# Swapping side chains on an antibody Fv against an Asp23/Gls24 protein

The target, an Asp23/Gls24 family envelope stress response protein from Bacillota (possibly one domain of it): MKEFVGGSCYVANEVIDTVIAQAAAKVEGVSQVRGYDAKNGRLKSHYDKLIQTESQDGHLITALTLSVSRDAVIKDVVYQAQVAIKEEVESMFGLVCDRVDVVVI

The starting Fv: VH: EVQLVESGGGLVQPGGSLRLSCAASGFSIIDYKIHWVRKAPGKGLEWVARINAFLGVTRYADSVKGRFTISADTSKNTAYLQMNSLRAEDTAVYYCSRSYSSDSSGFAYWGQGTLVTVSS VL: DIQMTQSPSSLSASVGDRVTITCRASQDISDHLAWYQEKPGKAPKLLIYSADDLQSGVPSRFSGSRSGTDFTLTISSLQPEDFATYYCQQDVSDIATFGQGTKVEIK

Here is the predicted structure of the unmutated complex.
Amino acid sequence: MKEFVGGSCYVANEVIDTVIAQAAAKVEGVSQVRGYDAKNGRLKSHYDKLIQTESQDGHLITALTLSVSRDAVIKDVVYQAQVAIKEEVESMFGLVCDRVDVVVI
Amino acid sequence: EVQLVESGGGLVQPGGSLRLSCAASGFSIIDYKIHWVRKAPGKGLEWVARINAFLGVTRYADSVKGRFTISADTSKNTAYLQMNSLRAEDTAVYYCSRSYSSDSSGFAYWGQGTLVTVSS
Amino acid sequence: DIQMTQSPSSLSASVGDRVTITCRASQDISDHLAWYQEKPGKAPKLLIYSADDLQSGVPSRFSGSRSGTDFTLTISSLQPEDFATYYCQQDVSDIATFGQGTKVEIK
Repeated sequence: MKEFVGGSCYVANEVIDTVIAQAAAKVEGVSQVRGYDAKNGRLKSHYDKLIQTESQDGHLITALTLSVSRDAVIKDVVYQAQVAIKEEVESMFGLVCDRVDVVVI
Repeated sequence: EVQLVESGGGLVQPGGSLRLSCAASGFSIIDYKIHWVRKAPGKGLEWVARINAFLGVTRYADSVKGRFTISADTSKNTAYLQMNSLRAEDTAVYYCSRSYSSDSSGFAYWGQGTLVTVSS
Repeated sequence: DIQMTQSPSSLSASVGDRVTITCRASQDISDHLAWYQEKPGKAPKLLIYSADDLQSGVPSRFSGSRSGTDFTLTISSLQPEDFATYYCQQDVSDIATFGQGTKVEIK
């Protein structure tokens, strides 16, 4: 039996960024994830100004831009988004999510 | 229009130091990865270093790790390559270029290059 | 690291010839491969990205293809301005890795 070298699977950043956007968009109080088309479940063209991700050796950091509903407490919504993103990324990809930075507009 | 302009090359002795600049216009360097790529006489292209200024992440080729430091000053829209402990094999034309931060679509924009000569 | 092995290292061809250059990745890189043209004294020029997408402003005689970890750049009808050195590049990993280059010379 011949095994493939390294035993690794490469996941495109676009796939990871889509999951990040989807996790954030489901959080109560998030009105928009910038760079993400929630209606169609897809990243927008040129989204890379708004969602940026780096990974190495099974570790990941990410940053995204979102807006918060008028009546929501920004600090609480941001925290919930960070937790949701961390949990989903770690669960789906087996990565360790070290940092989620959020820009609120 | 998108432009990248390298500067700071010159003649330097082995063991010496130089700092290269990559001045960007037409885009903000915080939105892209900035790369340094070099071409030594009689050799192929070699990727040297890159920075994601937004996340504060840097990466280096093994051949320069520990000797070169890439950095960015977003207020000047300029990336830098600090080159220490220079060796003869570091002699090359150094280019900067950019790529998207989240997806790879090649390096479409390059500067004109700046020549670094490491010689006694 | 991902190694990119380019072949041939050089070739001679006549104007009008079909030219094929290959690049093999040491492991799966999906379609994350670009092709560049380099001429003496000039910065590299992006020709193909994502294995087979033609960069804006590049003549349609250039094309790219992929079969597994084998990638091909084809020039369908070589023109005098096409003799240059060509490089493949992977950028799926933390570092970009270039092939060693293929010099295309006119016969």

The Fv's heavy chain (HC) lies against the target's Gln52–Gln56 strand, nearby Ile61 and Ala63, and the Tyr47–Lys49 loop. Its light chain (LC) reaches Tyr10. Binder residues are marked HC or LC and numbered sequentially along each chain; unmarked numbered residues are the target's.

All structures and outcomes here come from computation, and none is measured. Each step is compared with the reference, the best design so far.

## 1. HC Asp31→Glu

HC Asp31, in CDR-H1, rests against Lys49. Is the Glu variant predicted to bind worse than the reference?

No, it is about equivalent, and the reference stays. Glu also rests on Lys49, so either acid seems to suit this positive neighbour.

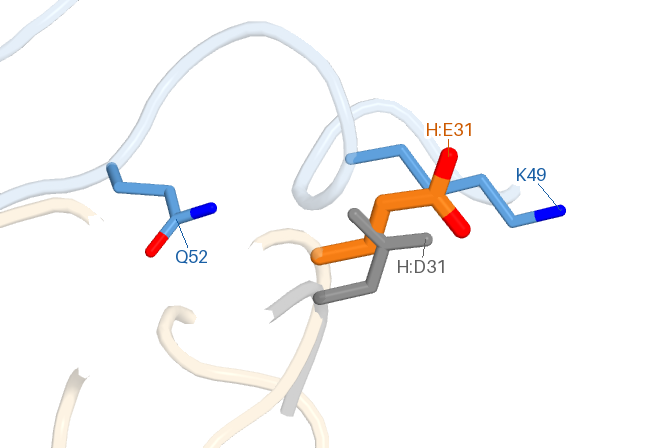
HC Asp31→Glu beside Lys49 and Gln52, with the old side chain gray, the new one orange and target residues blue. Only one of the repeated predictions is pictured each time, with dashes for its possible hydrogen bonds; only those that persist from model to model count as bonds in the text.

## 2. HC Phe54→Leu

HC Phe54, in CDR-H2, lies against Gln52 and Ala63. Suppose someone claims that Leu is the better predicted binder. Do you agree?

Agree, and it becomes the reference. Leu keeps those contacts, while HC Leu55 now reaches Thr62. The smaller side chain may let the loop settle onto the strands.

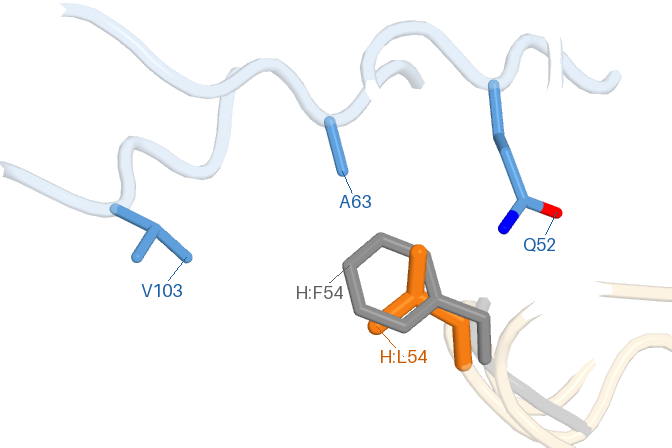
HC Phe54→Leu with the target's Gln52, Ala63 and Val103.

## 3. HC Asp103→Val

HC Asp103, in CDR-H3, has no lasting contact with the target. With Val, would you expect a stronger or weaker binder?

Stronger, in the model, and the swap is kept. Val only grazes Lys44 and Leu50, so the benefit may come from removing a negative charge near an acidic surface.

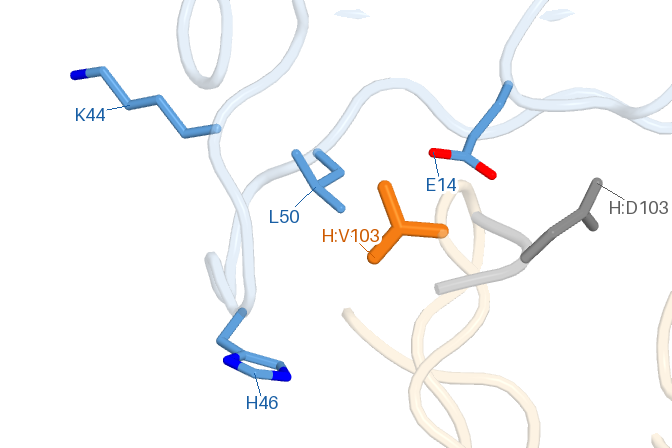
HC Asp103→Val near Glu14, Lys44 and Leu50, with the old binder laid onto the new pose.

## 4. HC Ser102→Thr

In the reference, HC Ser102 of CDR-H3 hydrogen-bonds to Asp17 on a helix. Does Thr strengthen the predicted hold?

No, it stays roughly where it was, so Ser remains. Thr lightly touches Asn13, Asp17, Tyr47, Asp48 and Ile51 without a steady hydrogen bond. An extra methyl group apparently fits.

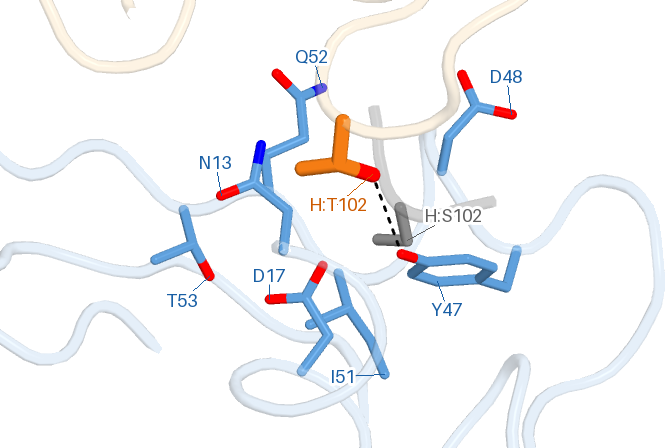
HC Ser102→Thr among Asn13, Asp17, Tyr47, Asp48 and Ile51.

## 5. HC Asp31→Tyr + HC Tyr32→Asp + HC Leu55→Asn

HC Asp31 now forms a salt bridge with Lys49, HC Tyr32 hydrogen-bonds to Asp48, and HC Leu55 covers Gln52, Thr53, Glu54 and Ile61. Does this variant gain or lose predicted affinity?

It loses heavily and is dropped, with no reliable placement on the target. Losing the salt bridge, putting an acid near Asp48 and making a greasy contact polar could each contribute.

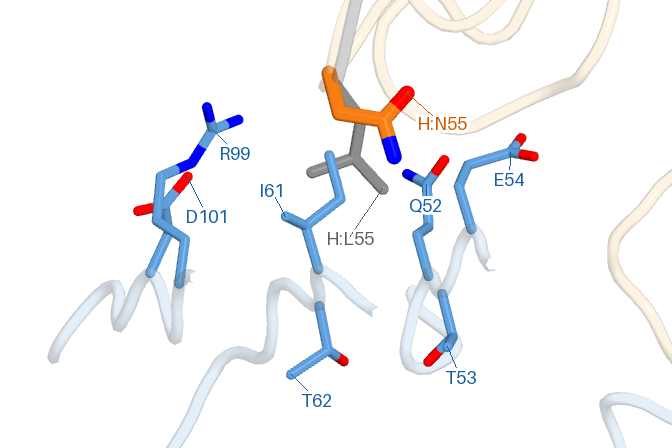
HC Leu55→Asn by Gln52, Thr53, Glu54 and Ile61, with the variant laid onto the earlier pose.

## 6. HC Val103→Gln

HC Val103 brushes Lys44 and Leu50. Is the Gln variant predicted to bind worse?

Yes, and Val stays. Gln leans on Glu14, while the HC Asp31–Lys49 salt bridge and the contact of HC Ser101 with Gln52 disappear. Since Val beats both Asp and Gln, compact and nonpolar seems preferable to merely uncharged.

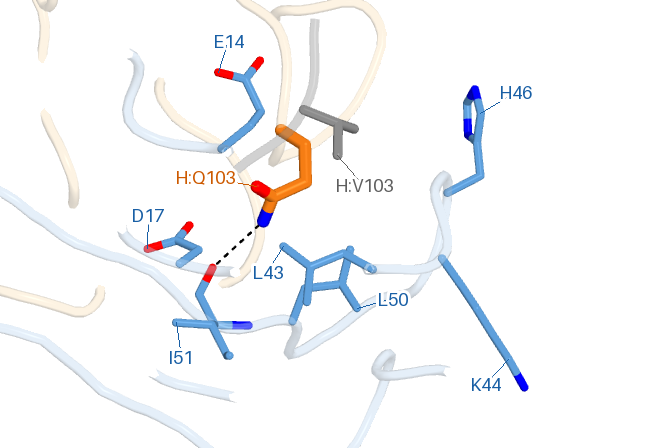
HC Val103→Gln near Glu14, Lys44 and Leu50.

## 7. HC Ser101→Ile

HC Ser101, in CDR-H3, sits against Gln52. The claim is that Ile improves predicted binding. Do you agree?

Agree, and it is carried forward. Ile presses on Asp48 and Gln52, a backbone hydrogen bond forms to Asp48, and HC Ser102 reaches Asn13. The branched side chain probably fills space that Ser leaves empty.

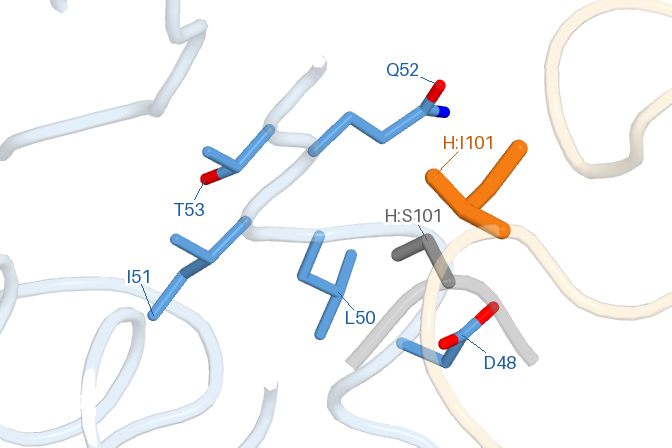
HC Ser101→Ile with Asp48, Ile51 and Gln52.

## 8. HC Asp31→Thr + HC Leu54→Phe + HC Ile101→His

HC Asp31 pairs with Lys49, HC Leu54 touches Gln52, and HC Ile101 contacts Asp48 and Gln52. Would you expect a stronger or weaker binder?

Far weaker by prediction, with no trustworthy pose, so the reference stands. The swaps remove a charge pair and undo the gains of steps 2 and 7, but their shares cannot be separated.

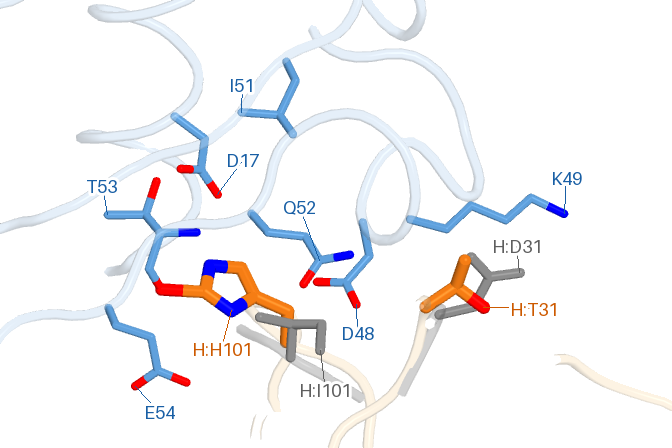
HC Ile101→His and HC Asp31→Thr with Asp48, Lys49 and Gln52.

## 9. HC Ser102→Leu

HC Ser102 touches Asn13 and hydrogen-bonds to Asp17 and, through the backbone, Asp48. Does Leu strengthen the modelled hold?

No, it gets much weaker, and Ser stays. The Fv adopts a different pose, with Leu against Ala23, Lys26, Ala84 and Glu88. The original polar niche seems to accept Ser or Thr but not this larger, greasy group.

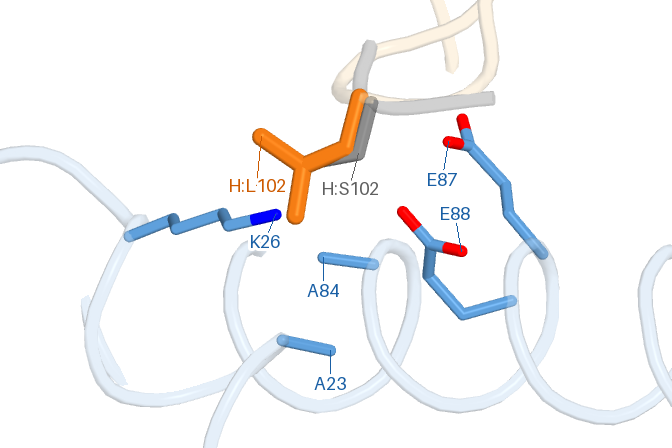
HC Ser102→Leu near Ala23, Lys26, Ala84 and Glu88, with the old binder laid onto the new pose.

## 10. HC Leu55→Ala

HC Leu55, in CDR-H2, covers Gln52 through Glu54 and Ile61, with a backbone hydrogen bond to Arg99. Does Ala gain or lose predicted affinity?

It loses a great deal and is discarded; no dependable pose emerges. This lone swap suggests that Leu's nonpolar bulk anchors the Fv, which also fits the Asn variant of step 5.

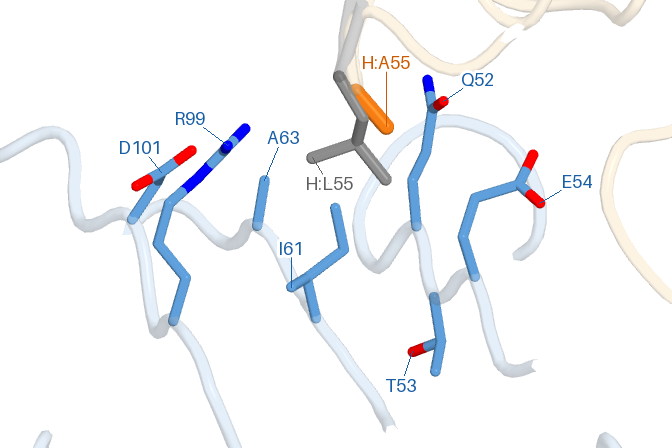
HC Leu55→Ala by Gln52, Glu54, Ile61 and Arg99, with the variant laid onto the earlier pose.

## 11. LC Ser30→Tyr + LC Asp31→Asn + LC Val92→Phe

LC Ser30 (CDR-L1) and LC Val92 (CDR-L3) both touch Tyr10, while LC Asp31 has no regular partner. Is this variant predicted to bind worse?

No, it is better, and all three swaps are kept. Both new rings lie against Tyr10, and Asn stays clear of the target. Broader aromatic contact is a plausible reason, though no swap is tested alone.

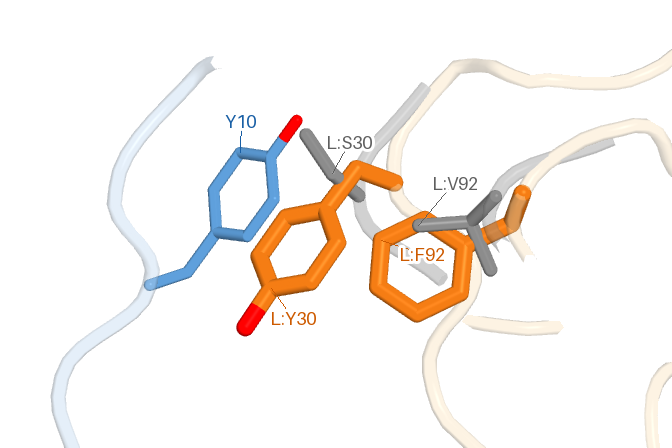
LC Ser30→Tyr and LC Val92→Phe around Tyr10.

## 12. HC Leu54→Phe + HC Ile101→Val + LC Asp94→Glu

HC Leu54 touches Gln52, HC Ile101 contacts Asp48 and Gln52, and LC Asp94 of CDR-L3 skims Ser55 and Gln56. Would you agree that this variant is a better predicted binder?

Disagree; it is far worse and is dropped. Phe adds Ala63, Glu hydrogen-bonds to Gln56, and Val keeps the backbone bond to Asp48 but no longer nestles against it. Step 2 makes Phe a suspect, yet the contacts hardly explain so large a loss.

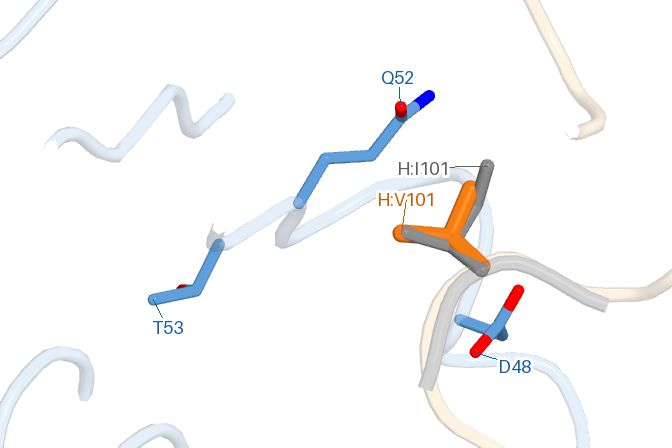
HC Ile101→Val with Asp48, Gln52 and Thr53.

## 13. HC Tyr100→Ile

HC Tyr100, in CDR-H3, lies against Asp48. With Ile, is the expected binding stronger or weaker?

Much weaker, so Tyr stays. Ile still touches Asp48, but HC Ile101 loses its grip on that residue and HC Ser102 leaves Asn13. New contacts in CDR-H1 and CDR-H2 do not compensate. The ring probably holds CDR-H3 in shape.

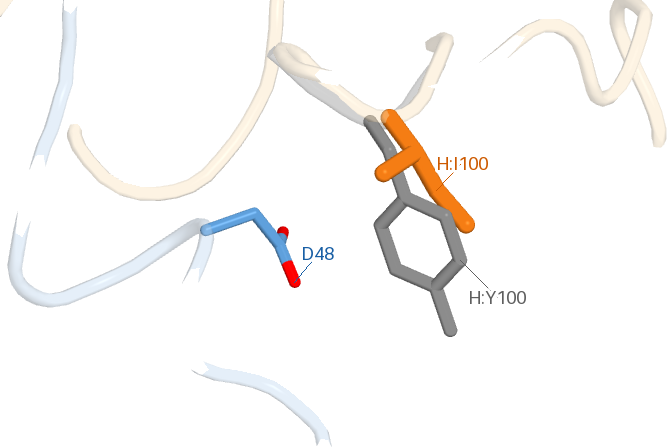
HC Tyr100→Ile beside Asp48.

## 14. HC Asp31→Trp + HC Val57→Ile + HC Tyr100→Glu

HC Asp31 touches Lys49, HC Val57 of CDR-H2 touches Glu54, and HC Tyr100 touches Asp48. Do these swaps strengthen predicted binding?

No, it weakens sharply, the model finds no convincing pose, and the reference stands. Given step 13, replacing the ring with an acid beside Asp48 is a likely contributor, though the other swaps may matter too.

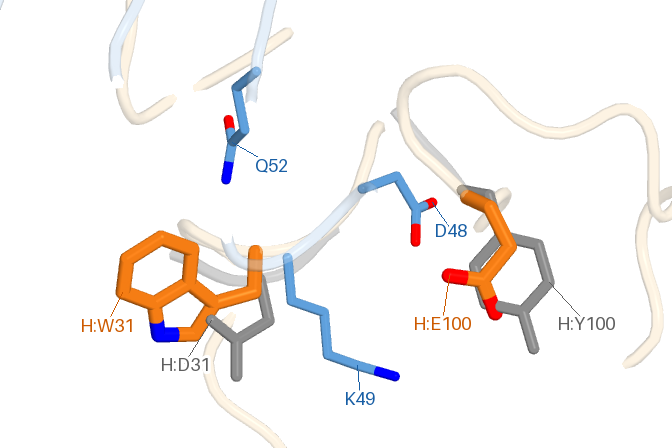
HC Asp31→Trp and HC Tyr100→Glu with Asp48, Lys49 and Gln52.

## 15. HC Lys33→Arg + LC Asp53→Ser + LC Asp94→Asn

HC Lys33 (CDR-H1) only just reaches Glu54, LC Asp53 (CDR-L2) lacks a steady contact, and LC Asp94 skims Ser55 and Gln56. Does the variant gain or lose predicted affinity?

It gains and becomes the reference. Arg forms a salt bridge with Glu54, Asn hydrogen-bonds to the Ser55 backbone, and Ser finds no partner. HC Ile101 lies less snugly on Asp48. The new bonds and the removal of acids may all help on this acidic surface.

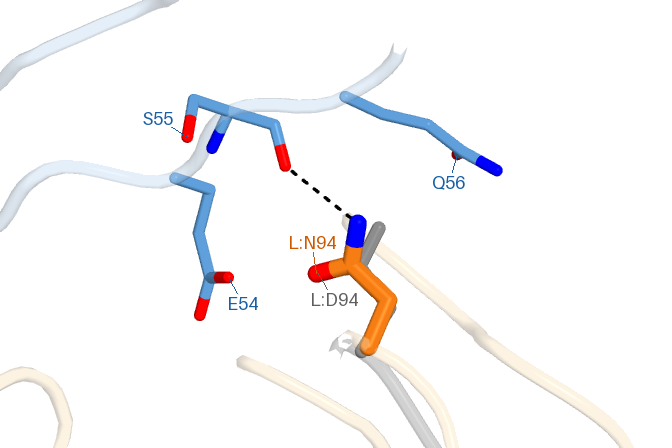
LC Asp94→Asn with Glu54, Ser55 and Gln56.

## 16. HC Arg33→Lys + HC Tyr100→Glu + LC Tyr30→Thr

HC Arg33 pairs with Glu54, HC Tyr100 rests on Asp48, and LC Tyr30 rests on Tyr10. Is this variant predicted to bind worse?

Yes, far worse, and it is dropped. Lys scarcely reaches Glu54, although HC Arg59 picks up a salt bridge there. Glu sits close to the like-charged Asp48, and Thr loses Tyr10. Repulsion and lost contacts probably combine.

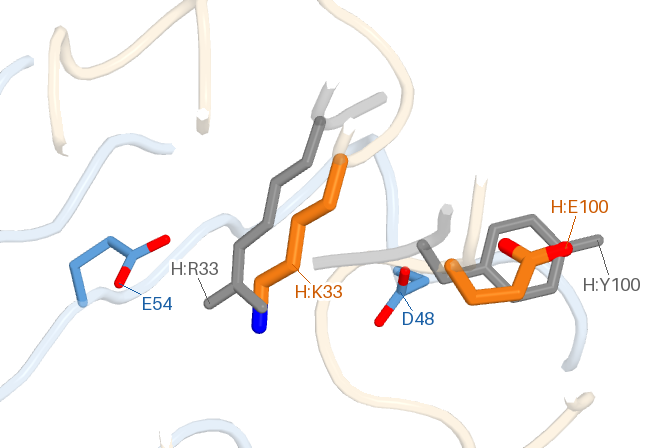
HC Tyr100→Glu and HC Arg33→Lys with Asp48 and Glu54.

## 17. HC Val57→Asp + HC Arg59→Phe + LC Tyr30→Val

HC Val57 lies on Glu54 and Ile61, HC Arg59 of CDR-H2 hydrogen-bonds to Gln56, and LC Tyr30 touches Tyr10. The claim is that these swaps improve predicted binding. Do you agree?

Disagree; it is worse, and the reference holds. Asp hydrogen-bonds to Gln56 but brings its charge near Glu54. Phe touches Gln56 without bonding, and Val misses Tyr10. Any of these changes could contribute.

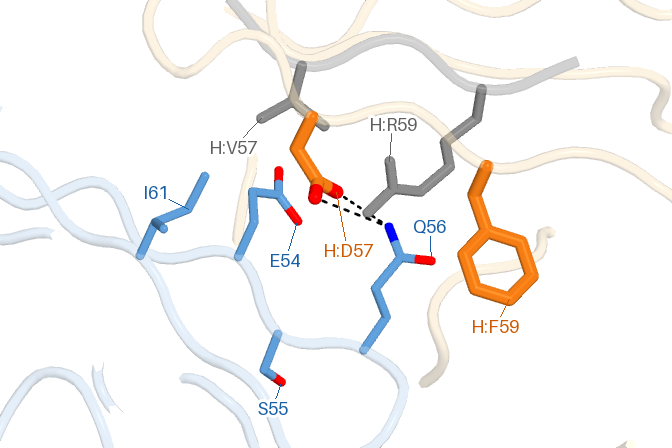
HC Val57→Asp and HC Arg59→Phe with Glu54, Gln56 and Ile61.

## What this target wants

The best design comes from step 15: VH: EVQLVESGGGLVQPGGSLRLSCAASGFSIIDYRIHWVRKAPGKGLEWVARINALLGVTRYADSVKGRFTISADTSKNTAYLQMNSLRAEDTAVYYCSRSYISVSSGFAYWGQGTLVTVSS VL: DIQMTQSPSSLSASVGDRVTITCRASQDIYNHLAWYQEKPGKAPKLLIYSADSLQSGVPSRFSGSRSGTDFTLTISSLQPEDFATYYCQQDFSNIATFGQGTKVEIK

It carries HC Arg33, Leu54, Ile101 and Val103, plus LC Tyr30, Asn31, Ser53, Phe92 and Asn94. It is predicted to bind far better than the start, with a confidently modelled interface.

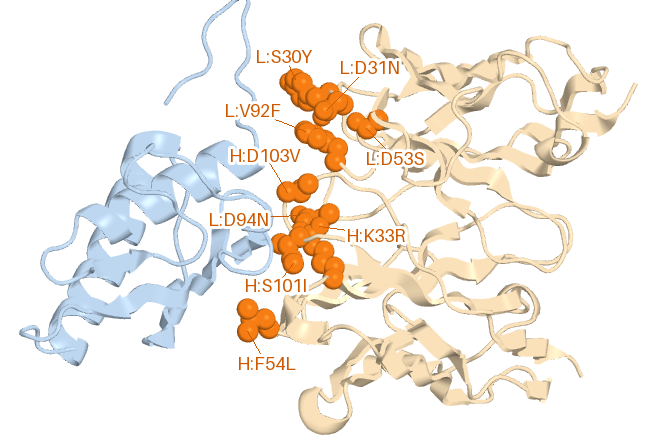
The final complex, with the target pale blue, the binder pale orange and side chains that differ from the start as orange spheres.

On the strands, the predictions favor leucines at HC 54 and HC 55, the latter an apparent anchor. In CDR-H3, along Asp48, they favor Tyr at HC 100, Ile at HC 101, a small Ser or Thr at HC 102, and Val at HC 103. Either acid serves at HC 31, facing Lys49.

With less certainty, because the evidence comes from grouped swaps or unchanged residues, they favor HC Arg33 and HC Arg50 at Glu54, HC Arg59 at Gln56, LC Asn94 at Ser55, and rings at LC 30 and LC 92 around Tyr10.

They disfavor shrinking HC Leu55, replacing HC Tyr100, and adding bulk at HC 102. Acids facing Asp48 or Glu54 also appear only in designs predicted to fare worse.